Notebook on a designed minibinder against the RNase III domain of Corynebacterium glutamicum Ribonuclease 3

A phenylalanine near the end of the target chain gave this site its character. It sat on a helix among other greasy side chains, the kind of surface that a binder can cover with nonpolar groups of its own. The target was the RNase III domain of Ribonuclease 3 from Corynebacterium glutamicum, an enzyme domain that cuts double-stranded RNA.

Target sequence: VDHQPLLDHLGVDIQRDLLVLALTHRSFANENGMLPNNERLEFLGDAVLGLSVANKLYEQYPSSPESDVSKMRASIVSRYGLADIAREIDLGNHILLGKGELLTEGRSKDSILADTTEALFGAIFRQHG

That phenylalanine was Phe121, with Leu120, Ile124 and Phe125 as neighbors in the chain. Elsewhere the site was more mixed. Lys56, Glu59 and Gln60 offered charge and polarity on one helix, Tyr61 followed in a loop, and Asp84 and Glu88 added negative charge on another helix. The binder was a minibinder of 80 residues, and its starting form had no placement on the target that could be trusted.

Starting design: SRSRSSRRRELAAAAEIVREFRRGGSGDPIDLLLARLLKVVVKRRLDDDDDDDEDDVKDLQMLMNLLDDIIEEMLAAASQ

Everything reported here, structures and outcomes alike, was computed; nothing was measured at the bench. Each trial was made on the running best and compared with it.

Trial 1 carried two changes, Gly27 to Thr in a loop and Leu67 to Ile in helix 3. As a result of the pair, affinity was predicted to increase, and both changes were carried forward. The starting contacts were too uncertain to compare, and afterward neither Thr27 nor Ile67 held a steady contact with the target. The contacts therefore did not explain the gain. Any benefit may have come through the binder's own fold, and the two changes could not be told apart.

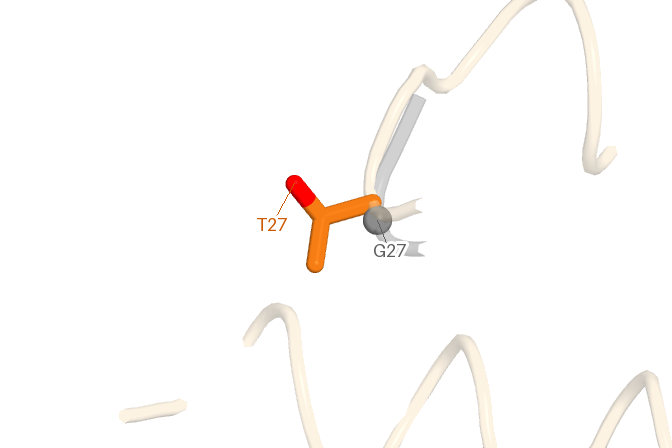
Close-up of Gly27 to Thr in trial 1, with the old side chain in gray and the new one in orange; no target residue, which would be blue, is close enough to be drawn. Dashes in these pictures mark polar contacts in a single prediction; only those that persist from model to model count as bonds in the text.

Trial 2 was Val40 to Thr, in helix 2. The predicted affinity class was improved, and Thr40 joined the running best. Val40 had rested against the target's Gly81 and Asp84, and Thr40 did the same. Elsewhere, the binder's Glu20 lost a hydrogen bond to the target's Gln60. The two side chains are close in size, so the likelier difference was polarity: a hydroxyl group may sit more comfortably beside charged Asp84 than a purely nonpolar side chain does.

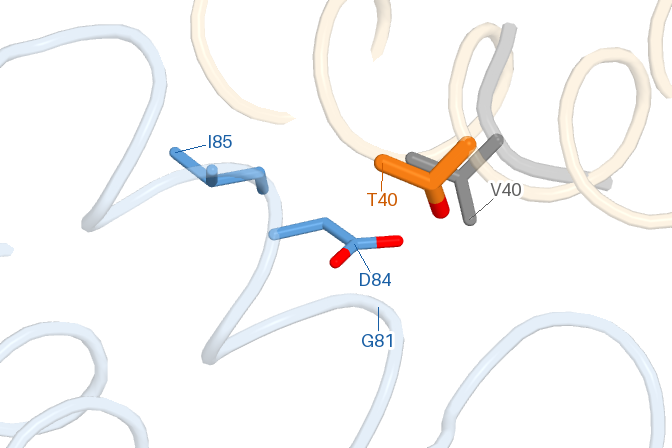
Close-up of Val40 to Thr in trial 2, with target residues Gly81, Asp84 and Ile85.

Trial 3 was Arg44 to Lys, also in helix 2. As far as binding the target went, the change was predicted to be neutral, and the running best kept Arg44. The arginine had made a hydrogen bond to the target's Ser78; the lysine gave that up and lay against Tyr80 instead. Both side chains are long and positively charged, which may be why one could stand in for the other with little predicted effect.

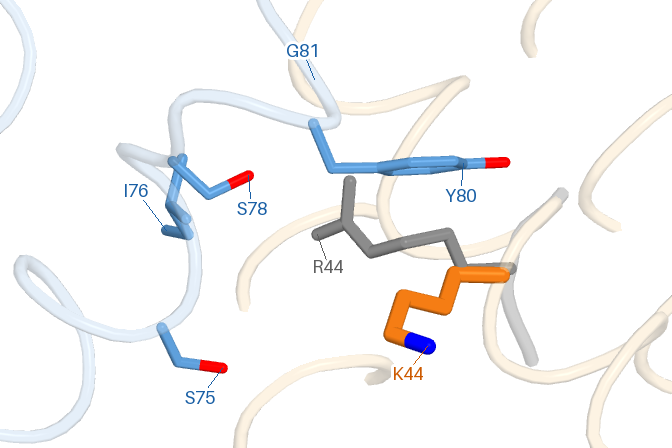
Close-up of Arg44 to Lys in trial 3, with target residues Ser75, Ile76, Ser78, Tyr80 and Gly81.

Trial 4 was Ala13 to Val, in helix 1. As a result, affinity was predicted to hold, and Ala13 stayed in the running best. The backbone of residue 13 kept its hydrogen bond to the target's Tyr61, and the side chain still touched that ring. Valine added a contact with Met72. The extra nonpolar bulk was evidently tolerated, but one more contact did not appear to be worth much here.

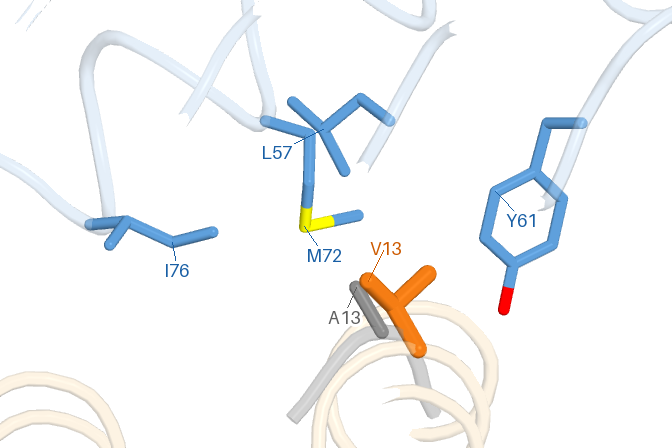
Close-up of Ala13 to Val in trial 4, with target residues Leu57, Tyr61, Met72 and Ile76.

Trial 5 combined Glu10 to Arg in helix 1 with Ile30 to Val in helix 2. The predicted affinity class was compromised, and neither change was kept. Glu10 had lain against the target's Ser75, whereas Arg10 found no steady partner. Ile30 had been against Ile124; the smaller Val30 made only slight contact with Ser52 and Phe121. Binder residues Ile17, Arg36 and Leu37 also lost contacts, with Lys56, Ile89 and Val77 respectively, while Leu33 gained one with Ile85. Less nonpolar surface at position 30 may have contributed, but the trial did not separate the two changes.

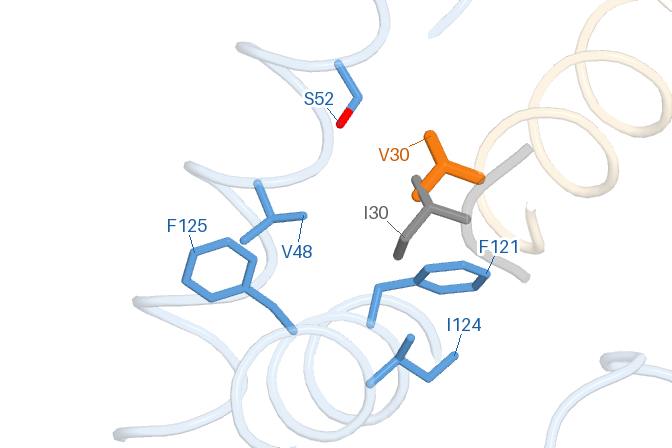
Close-up of Ile30 to Val in trial 5, with target residues Val48, Ser52, Phe121, Ile124 and Phe125.

Trial 6 was Glu16 to Ala, in helix 1. As far as binding the target went, the change was predicted to be beneficial, and Ala16 was carried forward. Glu16 had touched only Gln60, while Ala16 touched both Gln60 and Tyr61. Around it, the backbone hydrogen bond to Tyr61 passed from Ala13 to Ala12, Ala13 moved onto Met72, and Arg9 came to rest against Lys71. Pro29 lost its contact with Ile124. A small, uncharged side chain probably let helix 1 sit better against the tyrosine.

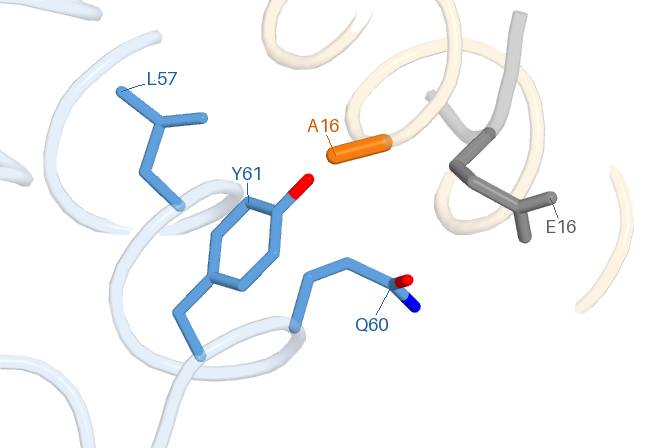
Close-up of Glu16 to Ala in trial 6, with target residues Leu57, Gln60 and Tyr61.

Trial 7 combined Arg19 to Gln in helix 1 with Thr40 to Lys in helix 2. As a result, affinity was predicted to decrease by a large margin, and the running best was unchanged. Arg19 had both touched and hydrogen-bonded the target's Gln60; Gln19 held nothing steadily. Lys40, by contrast, gained contacts with Ile85 and Glu88, including a salt bridge to Glu88. The shorter, uncharged Gln19 may have given up more than the new salt bridge returned, although the trial could not assign the loss to either change.

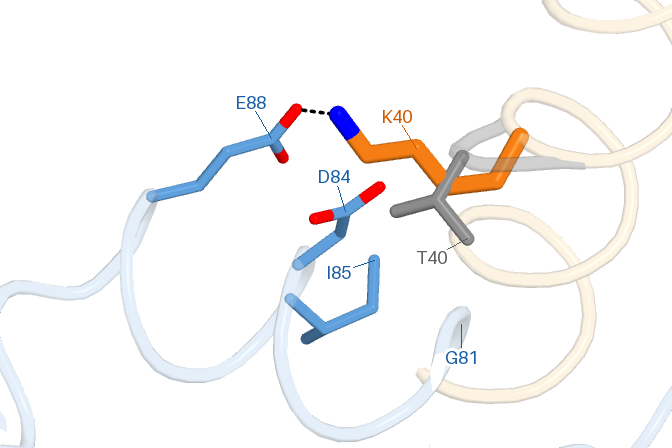
Close-up of Thr40 to Lys in trial 7, with target residues Gly81, Asp84, Ile85 and Glu88.

Trial 8 was Leu33 to Phe, in helix 2. The predicted affinity class was heavily compromised, and Leu33 was retained. The leucine had packed against the target's Leu10, Phe121 and Ile124. The phenylalanine kept all three and added Ile85 and Thr117, yet the binder's Arg36 lost its hydrogen bond to the backbone of Leu10. The larger ring may have disturbed its surroundings, with Leu37 still one turn along the helix, by more than its added contacts were worth.

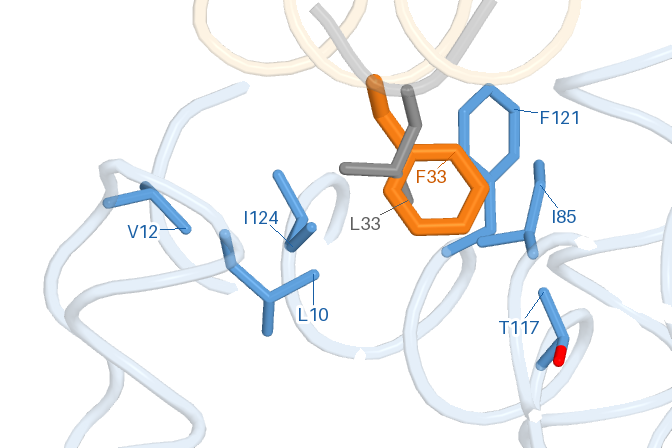
Close-up of Leu33 to Phe in trial 8, with target residues Leu10, Val12, Ile85, Thr117, Phe121 and Ile124.

Trial 9 was Glu10 to Arg, this time alone. As far as binding the target went, it was predicted to be strongly detrimental, and Glu10 stayed. Arg10 still touched Ser75, so the direct contact did not explain the drop. Nearby, Arg9 came off Lys71, Ala13 left Ile76 and Ala16 left Tyr61, while Ala13 regained its backbone hydrogen bond to Tyr61. A likely reason was charge: the change replaced a negative group with a positive one in a region that already held the target's Lys71.

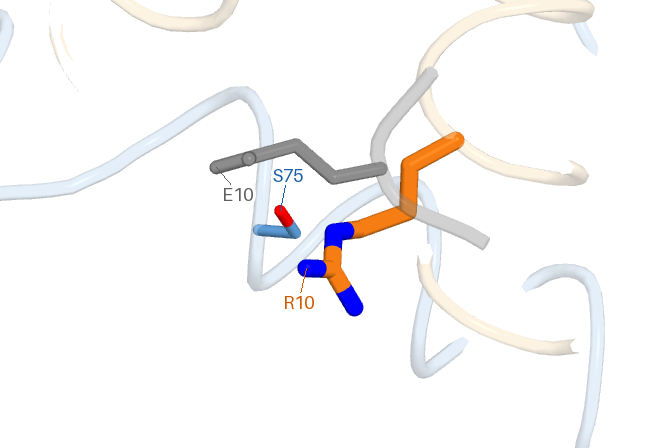
Close-up of Glu10 to Arg in trial 9, with target residue Ser75.

Trial 10 was Asp31 to Glu, in helix 2. As a result, affinity was predicted to decrease, and Asp31 was kept. Both side chains formed a salt bridge with the target's Lys56, so the charge pairing survived. Helix 1 shifted, however: Ala13 and Ile17 lost Ile76, and Arg9 lost Lys71, while Ala13 and Glu10 gained hydrogen bonds to Tyr61 and Ser75. The extra length of glutamate may have suited this spot less well.

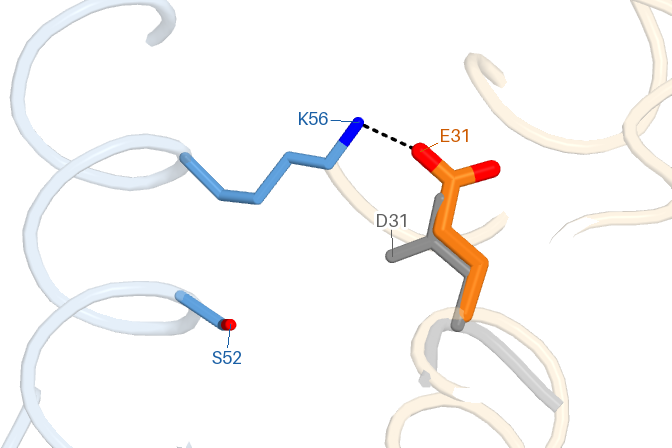
Close-up of Asp31 to Glu in trial 10, with target residues Ser52 and Lys56.

Trial 11 was Leu34 to Asn, in helix 2. The predicted affinity class was severely compromised, and Leu34 remained. The leucine had covered the target's Ser52, Val53 and the side of Lys56. With asparagine there, the prediction no longer settled on a dependable placement, so no new contacts could be read. A polar side chain was probably a poor replacement for nonpolar bulk in this position.

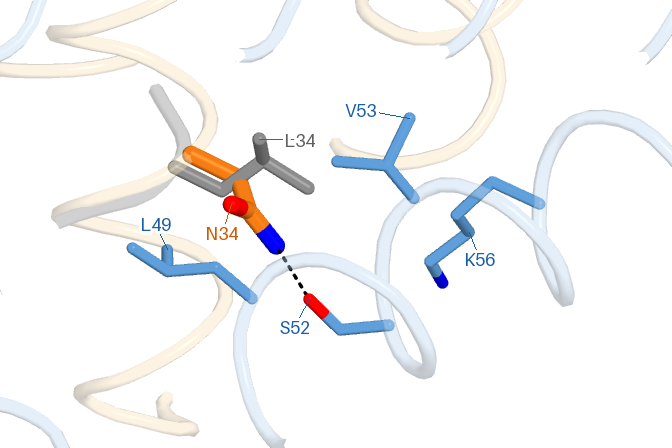
Close-up of Leu34 to Asn in trial 11, with target residues Leu49, Ser52, Val53 and Lys56.

Trial 12 was Asp31 to Gln. As far as binding the target went, the change was predicted to be strongly detrimental, and Asp31 stayed again. The salt bridge with Lys56 was gone, and Gln31 made only marginal contact with that lysine. Arg19 also lost its hold on Gln60, and Glu20 ended up near Glu59, which carries the same charge. Glutamine has no negative charge to offer Lys56, and that was the simplest explanation for the loss.

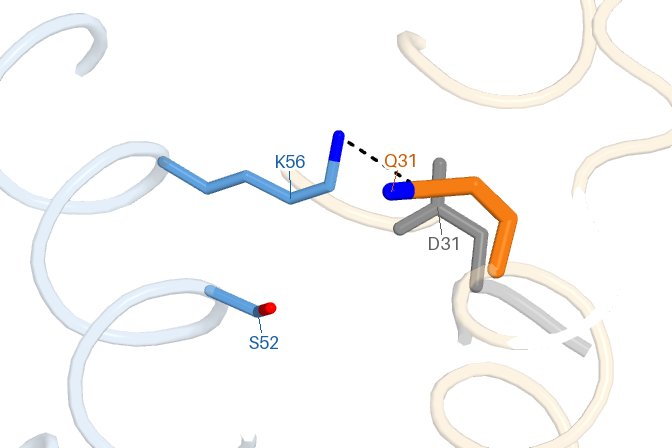
Close-up of Asp31 to Gln in trial 12, with target residues Ser52 and Lys56.

Trial 13 combined Leu33 to Phe with Leu37 to Tyr, both in helix 2. As a result of the pair, affinity was predicted to increase, and both changes were carried forward. Phe33 lay against the target's Leu10, Ile89, Thr117, Leu120, Phe121 and Ile124. Leu37 had covered Leu49, Ile76, Gly81 and Ile85; Tyr37 gave up Leu49, reached Leu82, and its side chain hydrogen-bonded to the backbone of Ile76 and Ser78. Phe33 alone had fared badly on the same background, so the gain depended on Tyr37 being present. Tyrosine's mix of ring and polar group probably helped, though it was not tested alone.

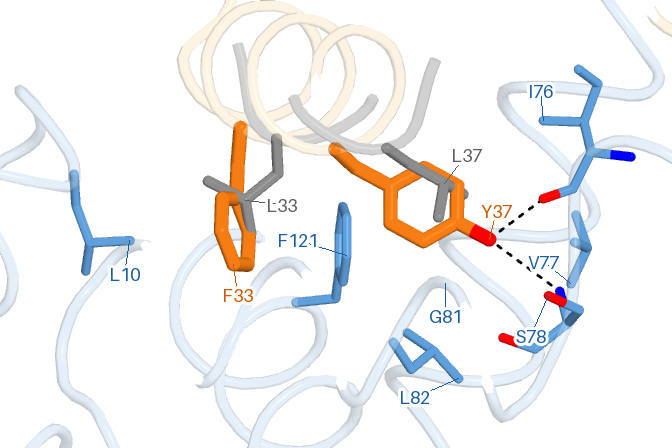
Close-up of Leu33 to Phe and Leu37 to Tyr in trial 13, with target residues Leu10, Ile76, Val77, Ser78, Gly81, Leu82 and Phe121.

Trial 14 combined Pro29 to Ala with Val41 to Ile, in helix 2. The predicted affinity class was compromised, and neither change was kept. Ala29 touched the target's Val12 and His128 just as Pro29 had, and Ile41 made firmer contact with Ile76 than Val41 did. Those local contacts did not explain the decline. In helix 1, Ala12 lost its backbone hydrogen bond to Tyr61 and Arg19 lost its contact with Gln60, which may have mattered more.

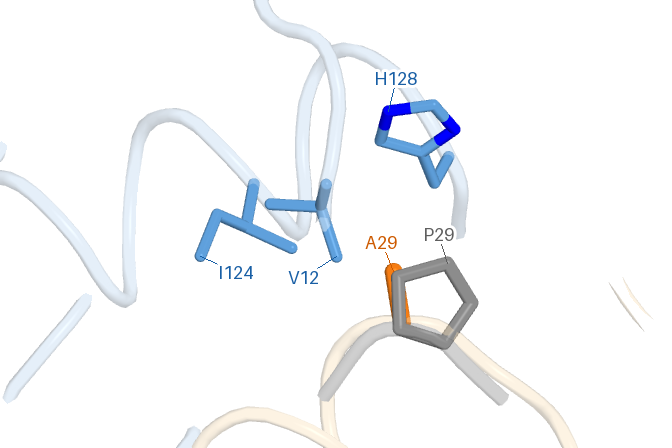
Close-up of Pro29 to Ala in trial 14, with target residues Val12, Ile124 and His128.

Trial 15 combined Ala14 to Phe in helix 1 with Phe33 to Ser in helix 2. As far as binding the target went, the pair was predicted to be strongly detrimental, and the running best stood. Phe14 gained a fuller contact with Ile76. Ser33 kept only Phe121 of the six residues that Phe33 had covered, and hydrogen bonds from Arg36 and Tyr37 to the target backbone were lost too. Replacing a large ring with a small polar group was a plausible cause, but the pair was not separated.

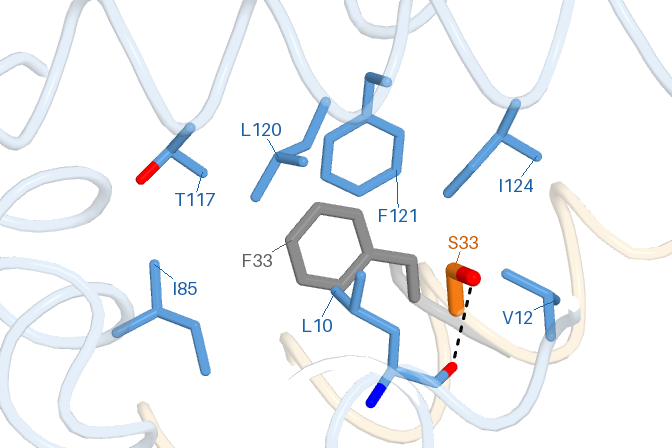
Close-up of Phe33 to Ser in trial 15, with target residues Leu10, Val12, Ile85, Thr117, Leu120, Phe121 and Ile124.

Trial 16 combined Glu20 to Arg in helix 1 with Lys43 to Arg in helix 2. As a result, affinity was predicted to decrease by a large margin, and neither change was kept. On paper the pair gained two salt bridges, Arg20 with Glu59 and Arg43 with Glu88. Against that, the hydrogen bonds from residues 19 and 20 to Gln60 disappeared. Arg20 also put a positive charge against the target's Lys56, where Glu20 had offered a negative one, and this may have been part of the cost.

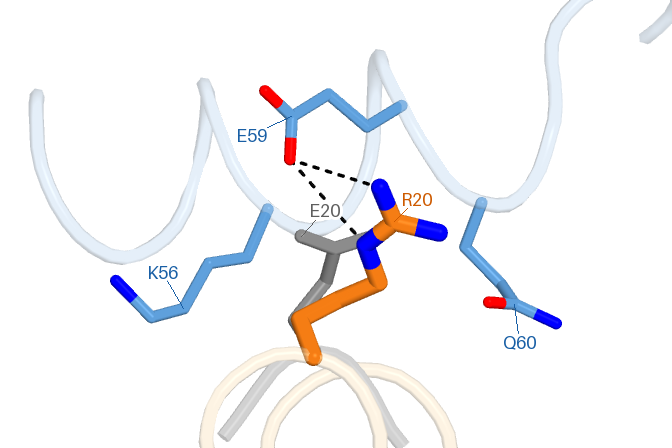
Close-up of Glu20 to Arg in trial 16, with target residues Lys56, Glu59 and Gln60.

Trial 17 was Phe33 to Thr, alone. The predicted affinity class was severely compromised, and Phe33 stayed. Thr33 still touched Phe121 and Ile124 but lost Leu10, Ile89, Thr117 and Leu120. Arg19 also lost its contacts with Gln60 and Tyr61. Threonine is smaller and more polar than phenylalanine, and probably left much of this nonpolar surface uncovered.

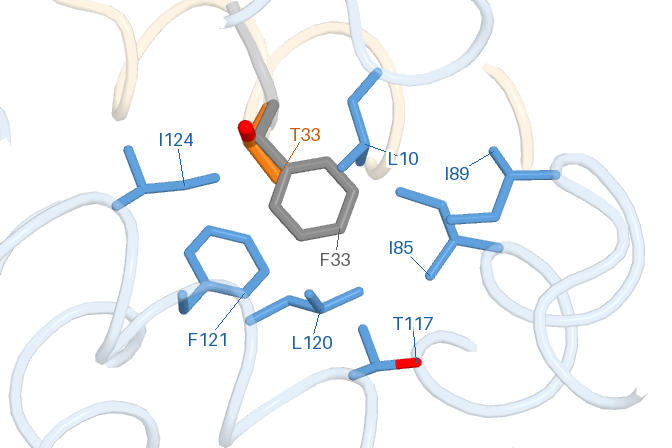
Close-up of Phe33 to Thr in trial 17, with target residues Leu10, Ile85, Ile89, Thr117, Leu120, Phe121 and Ile124.

The overall best was therefore the design from trial 13, which carried Thr27, Ile67, Thr40, Ala16, Phe33 and Tyr37. It was predicted to bind far better than the start, with a placement the prediction supported confidently.

Final design: SRSRSSRRRELAAAAAIVREFRRGGSTDPIDLFLARYLKTVVKRRLDDDDDDDEDDVKDLQMLMNLIDDIIEEMLAAASQ

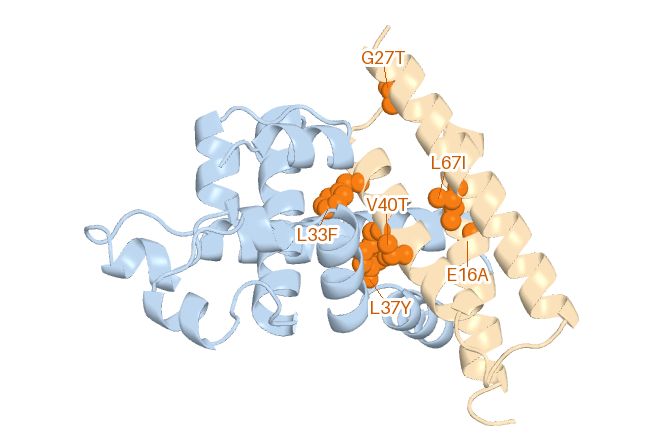
The whole final complex, with the target in pale blue, the binder in pale orange, and the side chains that differ from the start shown as orange spheres.

Taken together, the predictions favored a binder that lays helix 2 across the target's nonpolar surface and uses helix 1 to hold the Gln60 and Tyr61 edge. Position 33 wanted a large aromatic side chain over Leu10, Leu120, Phe121 and Ile124, but only with Tyr37 beside it; phenylalanine next to Leu37 fared badly. With Tyr37 in place, threonine at 33 was a large step back, and serine fell in a trial that also changed Ala14. Position 34 wanted nonpolar bulk, and asparagine there was costly.

Charge had to match its surroundings. Position 31 favored aspartate opposite Lys56: glutamate kept the salt bridge but ranked lower, and glutamine lost the bridge and ranked far lower. Position 10 favored glutamate over arginine. Glu20 and Arg19 both engaged Gln60 and are probably worth keeping, though each was changed only alongside another residue. Small, uncharged alanine served best at 16, and threonine was better than valine at 40. Positions 13 and 44 were more forgiving, accepting valine for alanine and lysine for arginine.

The things to avoid were polar or shrunken side chains over the nonpolar surface, and positive charge near Lys56 or Lys71. The predictions also warned against counting contacts: several changes added a salt bridge or more packing and still ranked far worse.